# Substitutions in a minibinder directed at a Nocardioides DUF1059 domain-containing protein

Target sequence: MTAYAGACQDLGFICDWRVSADRRSAAVDGLVDHLNEIHATGSTSPALSAVVDSHITETPAGTSGGAHTKEHAS

Starting binder, 92 residues: SRELRLLRRLLSRLFSTRELRRIVDDIMDTLRTRLDAERAVRRFIRAIRRKRSPEFNRVIRYLRRRLKSPQGRQEALIDILNIVDNVIMALN

Structure prediction before any mutation:
């Protein structure tokens, strides 16, 4: 199983919010929603999604950080 | 924000879809090597200044003000990306 993780601080914010998901698109959408809810006043856009996507971390099957921390998304 | 609504309106009126896509492409090229929101926002300001329309002056002052804080830069970048794409989609 591949895990996909995003962290708000990777986009330059002083913010400890992060997401982890089984699908890349879910991690992207989660972080985009967080950015637009907390750090911006815009709506979803393809360009923002593309910036977020370039900062998503992929972990090959069986090595997800979730196994160590028991976290999936938050 | 009144300035962001003004920006949306001016982009719709003064820019073509091709020009707006070029602006997005330039911003994405700027961000490819690293996330540098200040540089990306300044390139956007340069692009709208090329229209030589004084109507952008209020927006430019607003954006420059947001560049003065660490979080303001990132917020402005996100707002710009959202607005430009929304205008492109609306001009379809």
């Amino acid at each position: 199983m591949t895990a996909y993780a995003g962290a708000c601080q990777d986009l330059g914010f002083i913010c400890d919010w992060r997401v982890s998901a089984d699908r890349r698109s879910a991690a992207v959408d989660g972080l985009v929603d967080h950015l637009n809810e907390i750090h911006a006043t815009g709506s979803t856009s393809p360009a923002l999604s593309a910036v977020v996507d370039s900062h998503i971390t992929e972990t090959p099957a069986g090595t997800s950080g979730g196994a160590h921390t028991k976290e999936h998304a938050s | 924000s009144r300035e962001l609504r003004l920006l949306r309106r001016l982009l719709s009126r003064l820019f073509s879809t091709r020009e707006l896509r070029r602006i997005v492409d330039d911003i994405m090229d700027t961000l490819r090597t690293r996330l540098d929101a200040e540089r990306a926002v300044r390139r956007f300001i340069r692009a709208i200044r090329r229209k030589r329309s004084p109507e952008f002056n209020r927006v430019i002052r607003y954006l420059r003000r947001r560049l003065k804080s660490p979080q303001g830069r990132q917020e402005a970048l996100i707002d710009i990306l959202n607005i430009v794409d929304n205008v492109i989609m609306a001009l379809n």

The site on the DUF1059 protein combines helical residues (Q9 to L11, L35, N36, H39, P46 to L48, A50, V51, S54 and H55) with loop residues (G12, F13, A40, T41 and S43 to S45). The starting binder meets it mainly through helix 5. No binding is measured here; every structure and effect is a computed prediction.

All substitutions are in the binder. Each variant is made from the running best, initially the starting design, and compared with it.

## 1. L to F at position 35 and I to A at position 78

Binder L35, in a loop, touches target L11 and H55, while I78 in helix 5 rests against target F13, L35, A40 and L48. Together, the substitutions are predicted to reduce affinity for the target.

No reliable bound structure emerges. Alanine probably leaves a hydrophobic patch underfilled, although the larger ring at 35 may also contribute.

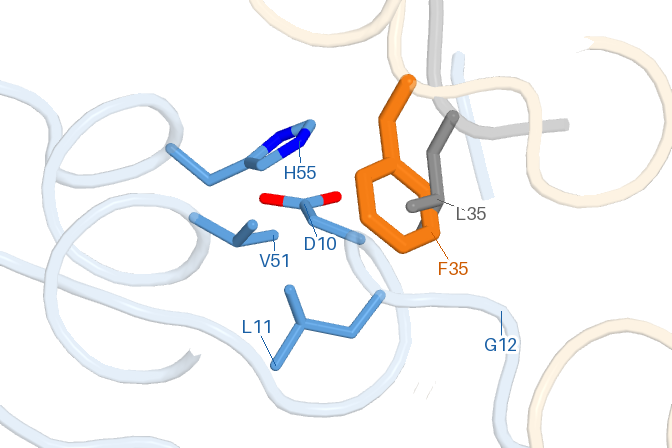
L to F at position 35 near target L11 and H55, with the old side chain gray, the new one orange and target residues blue. Only one of the repeated predictions is pictured each time, with dashes for its possible hydrogen bonds; some don't hold up in repeat predictions, and the text doesn't count them.

## 2. Q to K at position 71

Binder Q71, in helix 5, lies against target F13. According to the prediction, lysine makes the binder worse at holding the target.

The model cannot place this variant with confidence. The neutral amide may suit the edge of the aromatic ring better than a longer, charged side chain does.

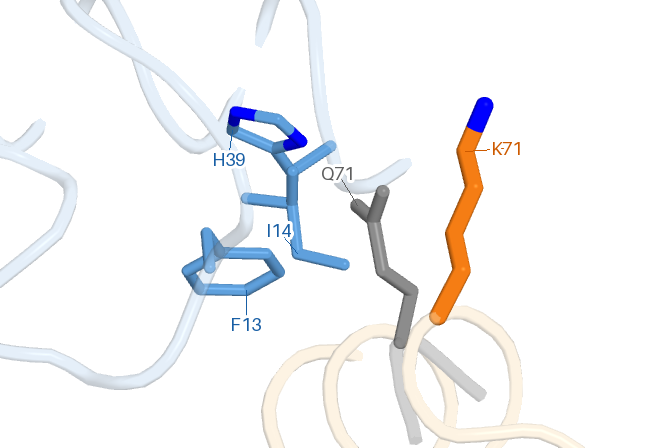
Q to K at position 71, with target F13, I14 and H39.

## 3. Q to R at position 74

Binder Q74, in helix 5, contacts the target loop at G12 and F13. With arginine here, the complex is expected to form less readily.

The binding geometry is unresolved. Because glycine lets a partner come close to the backbone, this spot may be sensitive to side-chain length and shape.

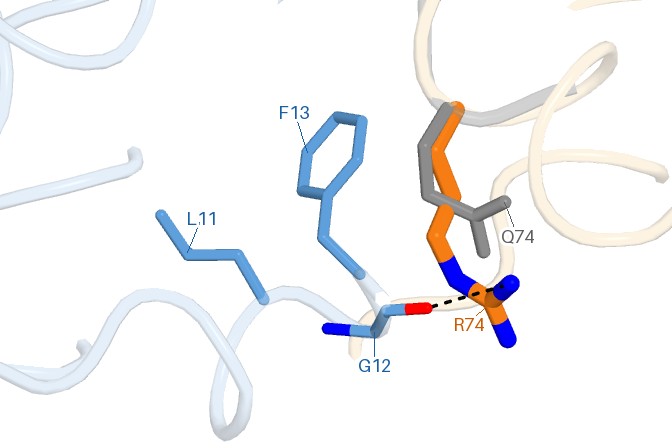
Q to R at position 74, with target L11, G12 and F13.

## 4. L to H at position 35 and N to Y at position 82

Binder L35 touches target L11 and H55. N82, in helix 5, hydrogen bonds to target N36, S45 and the S43 backbone, and lies against G42. Swapping in histidine and tyrosine leaves a weaker predicted binder.

No dependable complex is obtained. Tyrosine is unlikely to reproduce the short-range hydrogen bonds of asparagine, but its effect cannot be separated from that of histidine.

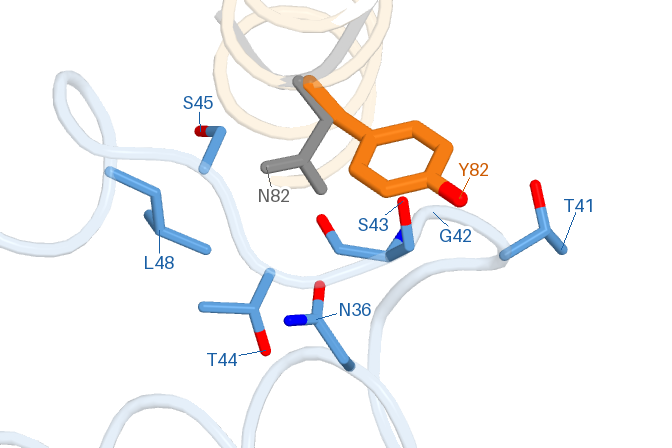
N to Y at position 82, overlaid on the earlier pose, with target N36, S43 and S45.

## 5. M to L at position 28 and Q to N at position 74

Binder M28, in helix 2, covers target A50 and V51, and Q74 meets target G12 and F13. The pair reduces computed affinity.

The variant's placement is uncertain. Both substitutions preserve chemical character but shorten the side chain, so either may fall short of its partners.

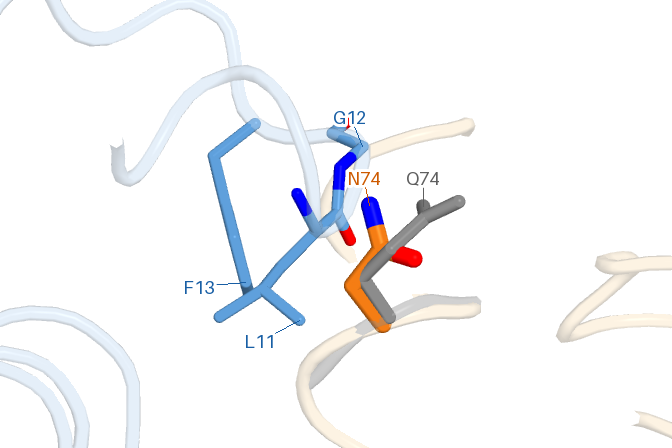
Q to N at position 74, overlaid on the earlier pose, with target L11, G12 and F13.

## 6. E to Q at position 75 and N to E at position 86

In binder helix 5, E75 contacts target F13 and H39, and N86 hydrogen bonds to target S43. The prediction has this variant holding the target less well.

It settles into no clear arrangement. Removing the charge beside H39 or lengthening the side chain that meets S43 could each disturb a polar pairing.

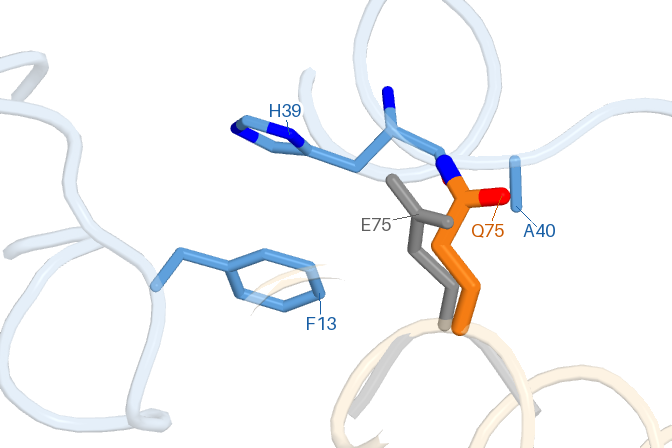
E to Q at position 75, with target F13, H39 and A40.

## 7. L to T at position 35 and N to F at position 82

Binder L35 contacts target L11 and H55, and N82 bonds to target N36, S43 and S45. After both substitutions, the modelled complex forms less readily.

Its structure remains in doubt. Phenylalanine has no side-chain donor or acceptor for these polar partners. As in variant 4, however, position 35 changes too, so the ring at 82 is only a plausible cause.

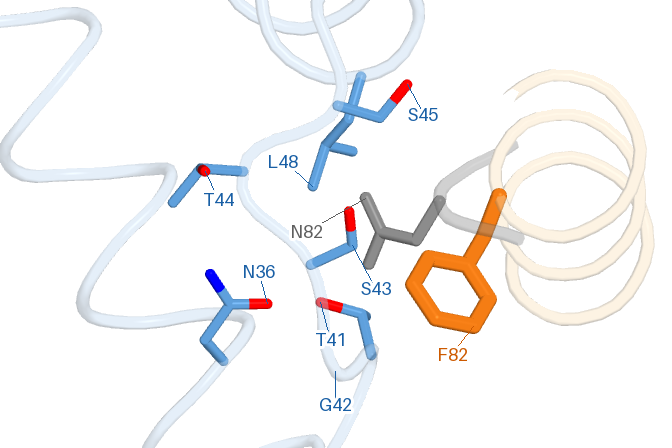
N to F at position 82, with target N36, S43 and S45.

## 8. V to I at position 41

Binder V41, in helix 3, has no persistent contact with the target. Swapping in isoleucine is predicted to give a much stronger binder, and this variant becomes the running best.

I41 also makes no lasting contact, yet the interface shifts. Binder M28 moves from target A50 to A47, the binder's L31 backbone hydrogen bonds to target H55, and binder Q71 bonds to the target's I14 backbone. Binder L35 loses target L11, and binder I78 loses target L35. The extra methylene may improve packing within the binder and so adjust the helices that face the target.

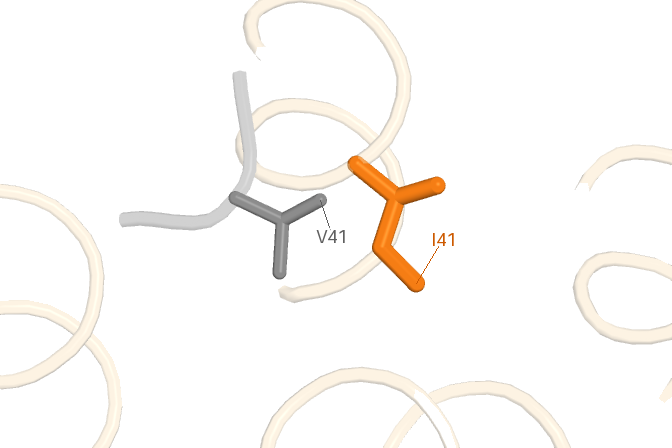
V to I at position 41, with no target residue near enough to draw.

## 9. Q to V at position 71 and I to W at position 78

In the running best, Q71 hydrogen bonds to the target's I14 backbone, and I78 sits against target F13, A40 and L48. These substitutions sharply reduce predicted affinity.

No trustworthy pose results. Valine cannot make the side-chain hydrogen bond, and tryptophan may overfill the patch. With variant 1, this suggests a medium size at 78, although neither variant changes that position alone.

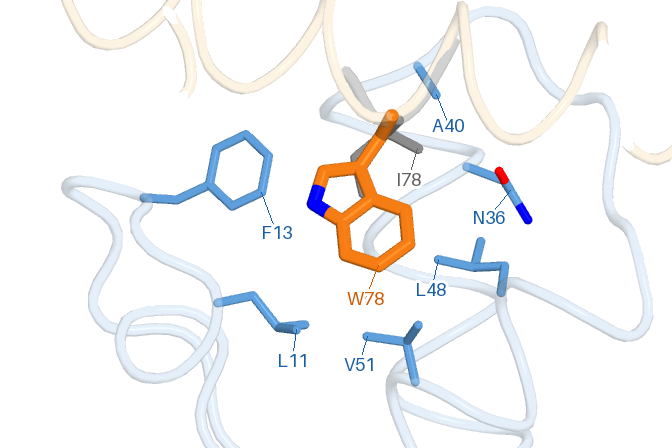
I to W at position 78, overlaid on the earlier pose, with target F13, A40 and L48.

## 10. M to E at position 28

Binder M28 now lies across target A47 and V51. According to the prediction, glutamate makes the binder far worse at holding the target.

The model finds no convincing docking. A carboxylate on this nonpolar surface would probably shed water without gaining a compensating partner.

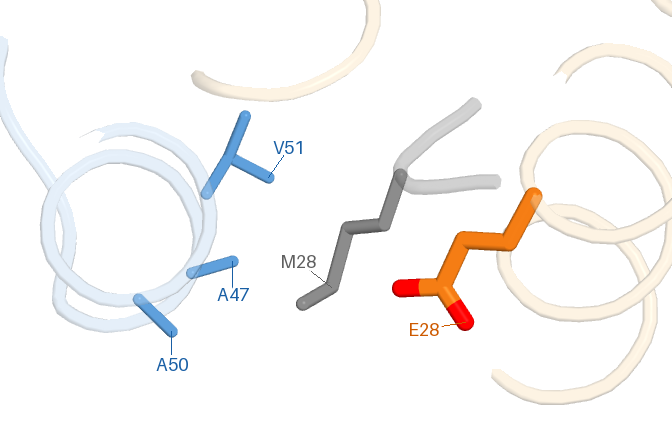
M to E at position 28, overlaid on the earlier pose, with target A47, A50 and V51.

## 11. E to M at position 75 and N to Q at position 86

Binder E75 touches target H39, while N86 hydrogen bonds to target S43 and the T44 backbone. With both replaced, the complex is expected to form much less readily.

The bound arrangement is undetermined. Methionine removes the acid beside H39, and glutamine retains the amide but extends it, perhaps beyond a good bonding position. Either could account for the loss.

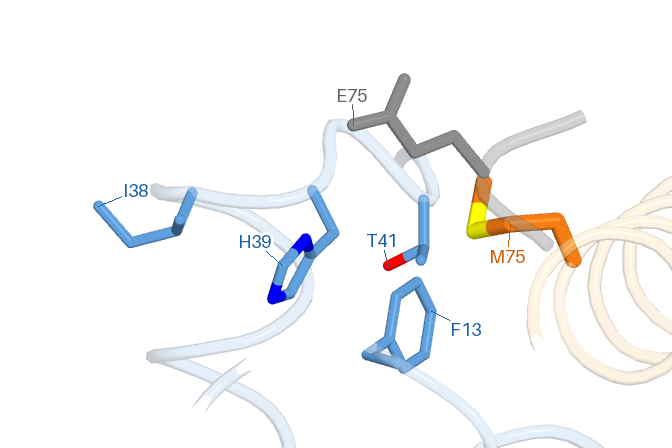
E to M at position 75, with target F13, H39 and T41.

## 12. R to P at position 58

Binder R58, in helix 4, makes no sustained contact with the target. Swapping in proline leaves a far weaker predicted binder.

The complex cannot be modelled reliably, and interface contacts do not explain why. Proline lacks a backbone amide hydrogen and may disturb helix 4 in this sequence context.

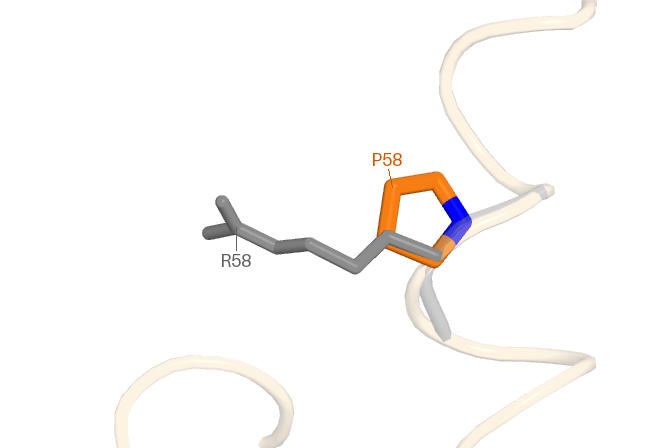
R to P at position 58, overlaid on the earlier pose, with no target residue near enough to draw.

## 13. E to L at position 75 and M to V at position 89

Binder E75 contacts target H39, and M89, late in helix 5, rests on target P46. The two substitutions greatly reduce modelled affinity.

No well-defined pose is found. Valine may be too short to reach P46. Every replacement of the acid at 75 has fared worse, but always alongside another change.

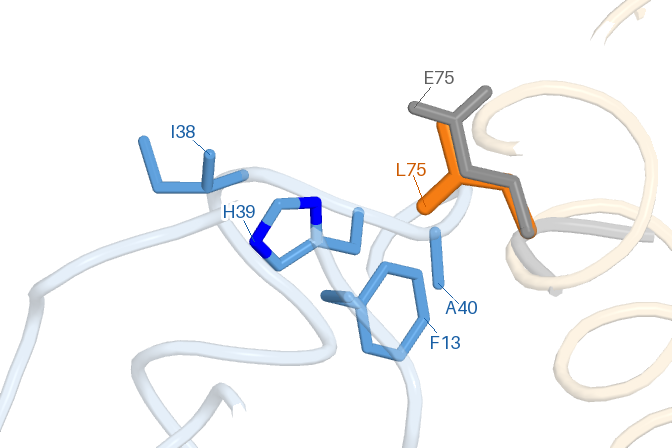
E to L at position 75, overlaid on the earlier pose, with target F13, H39 and A40.

## 14. A to V at position 47 and R to P at position 58

Neither binder A47, in helix 3, nor R58, in helix 4, keeps in contact with the target. According to the prediction, the pair makes the binder better at holding the target, and it is carried forward with I41 as the running best.

The new residues also stay off the interface. Elsewhere, binder R34 gains contact with target H55, binder E75 with target F13, and binder D79 with target T41. Since proline alone is strongly unfavorable in variant 12, valine evidently changes how it is tolerated, perhaps through packing between helices. Valine alone is untested, so whether proline adds anything is unknown.

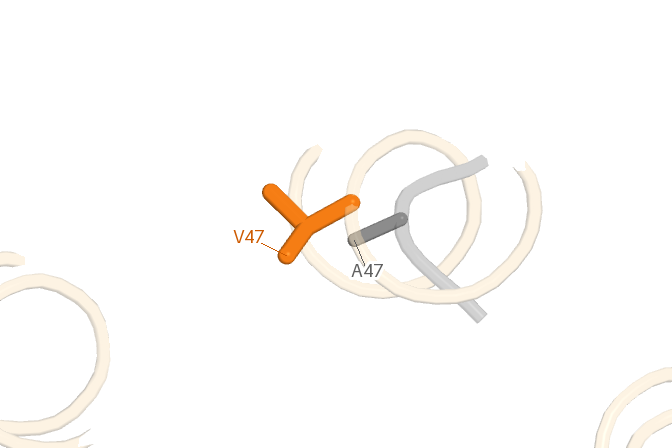
A to V at position 47, with no target residue near enough to draw.

## 15. V to K at position 24

Binder V24, in helix 2, only grazes target A47. With lysine, the complex is predicted to form about as readily, and the running best keeps valine.

K24 likewise just brushes target A47. Binder N82 gains packing against target S45, while binder R34 loses its salt bridge to target D10. At this peripheral position, the charge can probably remain in solvent.

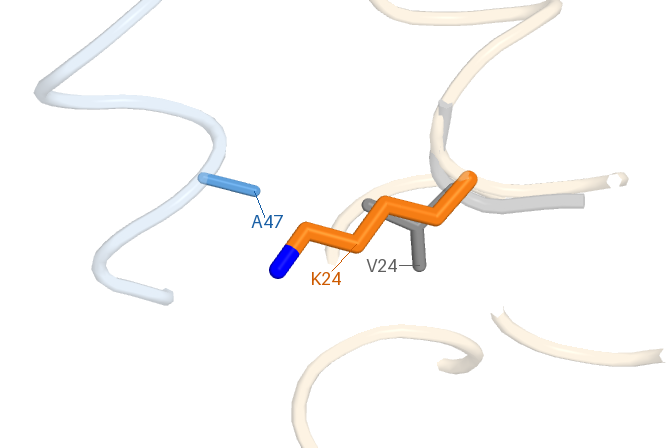
V to K at position 24, with target A47.

## 16. S to A at position 12 and L to R at position 35

In the running best, neither S12 in helix 1 nor L35 in the loop touches the target consistently. Swapping in alanine and arginine is predicted to leave a much weaker binder.

No credible complex emerges, and lost contacts offer no explanation. All variants that alter position 35 fare worse, suggesting that leucine may support the loop, but each carries a second substitution.

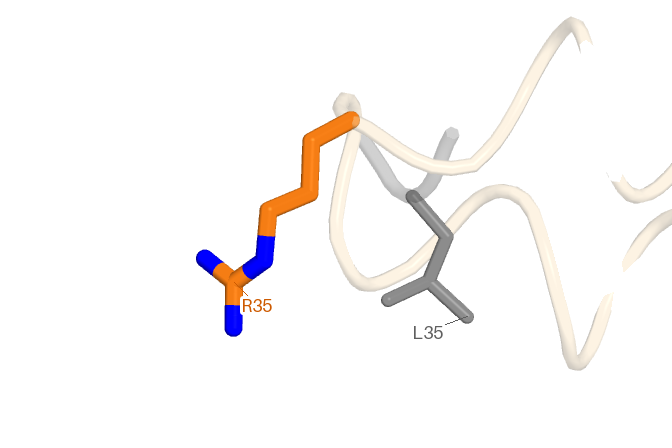
L to R at position 35, overlaid on the earlier pose, with no target residue near enough to draw.

## Final design and preferences of the site

The overall best is variant 14, which carries V to I at position 41, A to V at position 47 and R to P at position 58. It is predicted to bind far better than the starting design, and its interface is modelled with confidence.

Final sequence: SRELRLLRRLLSRLFSTRELRRIVDDIMDTLRTRLDAERAIRRFIRVIRRKRSPEFNPVIRYLRRRLKSPQGRQEALIDILNIVDNVIMALN

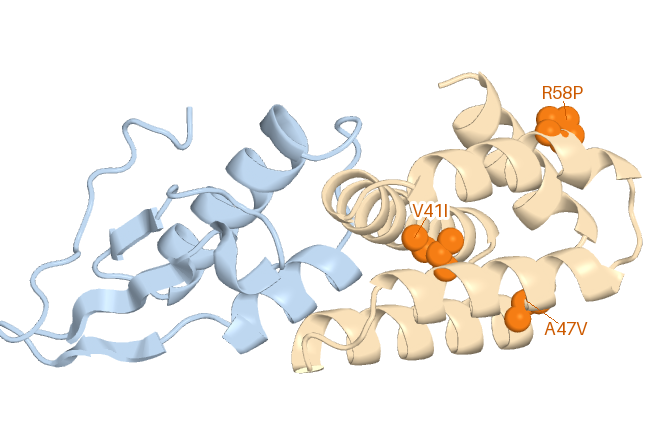
The final complex, with the target pale blue, the binder pale orange and side chains that differ from the start as orange spheres.

The predictions favor a binder whose helix 5 matches both the nonpolar and polar parts of the site. Medium aliphatic side chains, I78 and L81, cover target L48 and, respectively, F13 and A47, while M89 reaches target P46. Neutral Q71 and Q74 flank target F13, with Q74 bonding to the target's L11 backbone, and acidic E75 meets target F13 and H39. Short polar side chains supply further hydrogen bonds: D79 to target T41, N82 to target N36, S43 and S45, D85 to the target's A47 backbone, and N86 to target S43 and T44.

From helix 2 and the following loop, the favored design places nonpolar M28 and L31 against target V51, R32 beside target V51 and S54, and R34 in a salt bridge with target D10.

Single substitutions argue against glutamate at 28, lysine at 71, arginine at 74, and proline at 58 without valine at 47. Paired substitutions suggest, less firmly, avoiding rings at 82, large size changes at 78, longer side chains at 86, and replacement of L35 or E75. The predicted gains all come from positions without steady target contact, so the predictions favor retaining the contact residues and adjusting the helices that support them.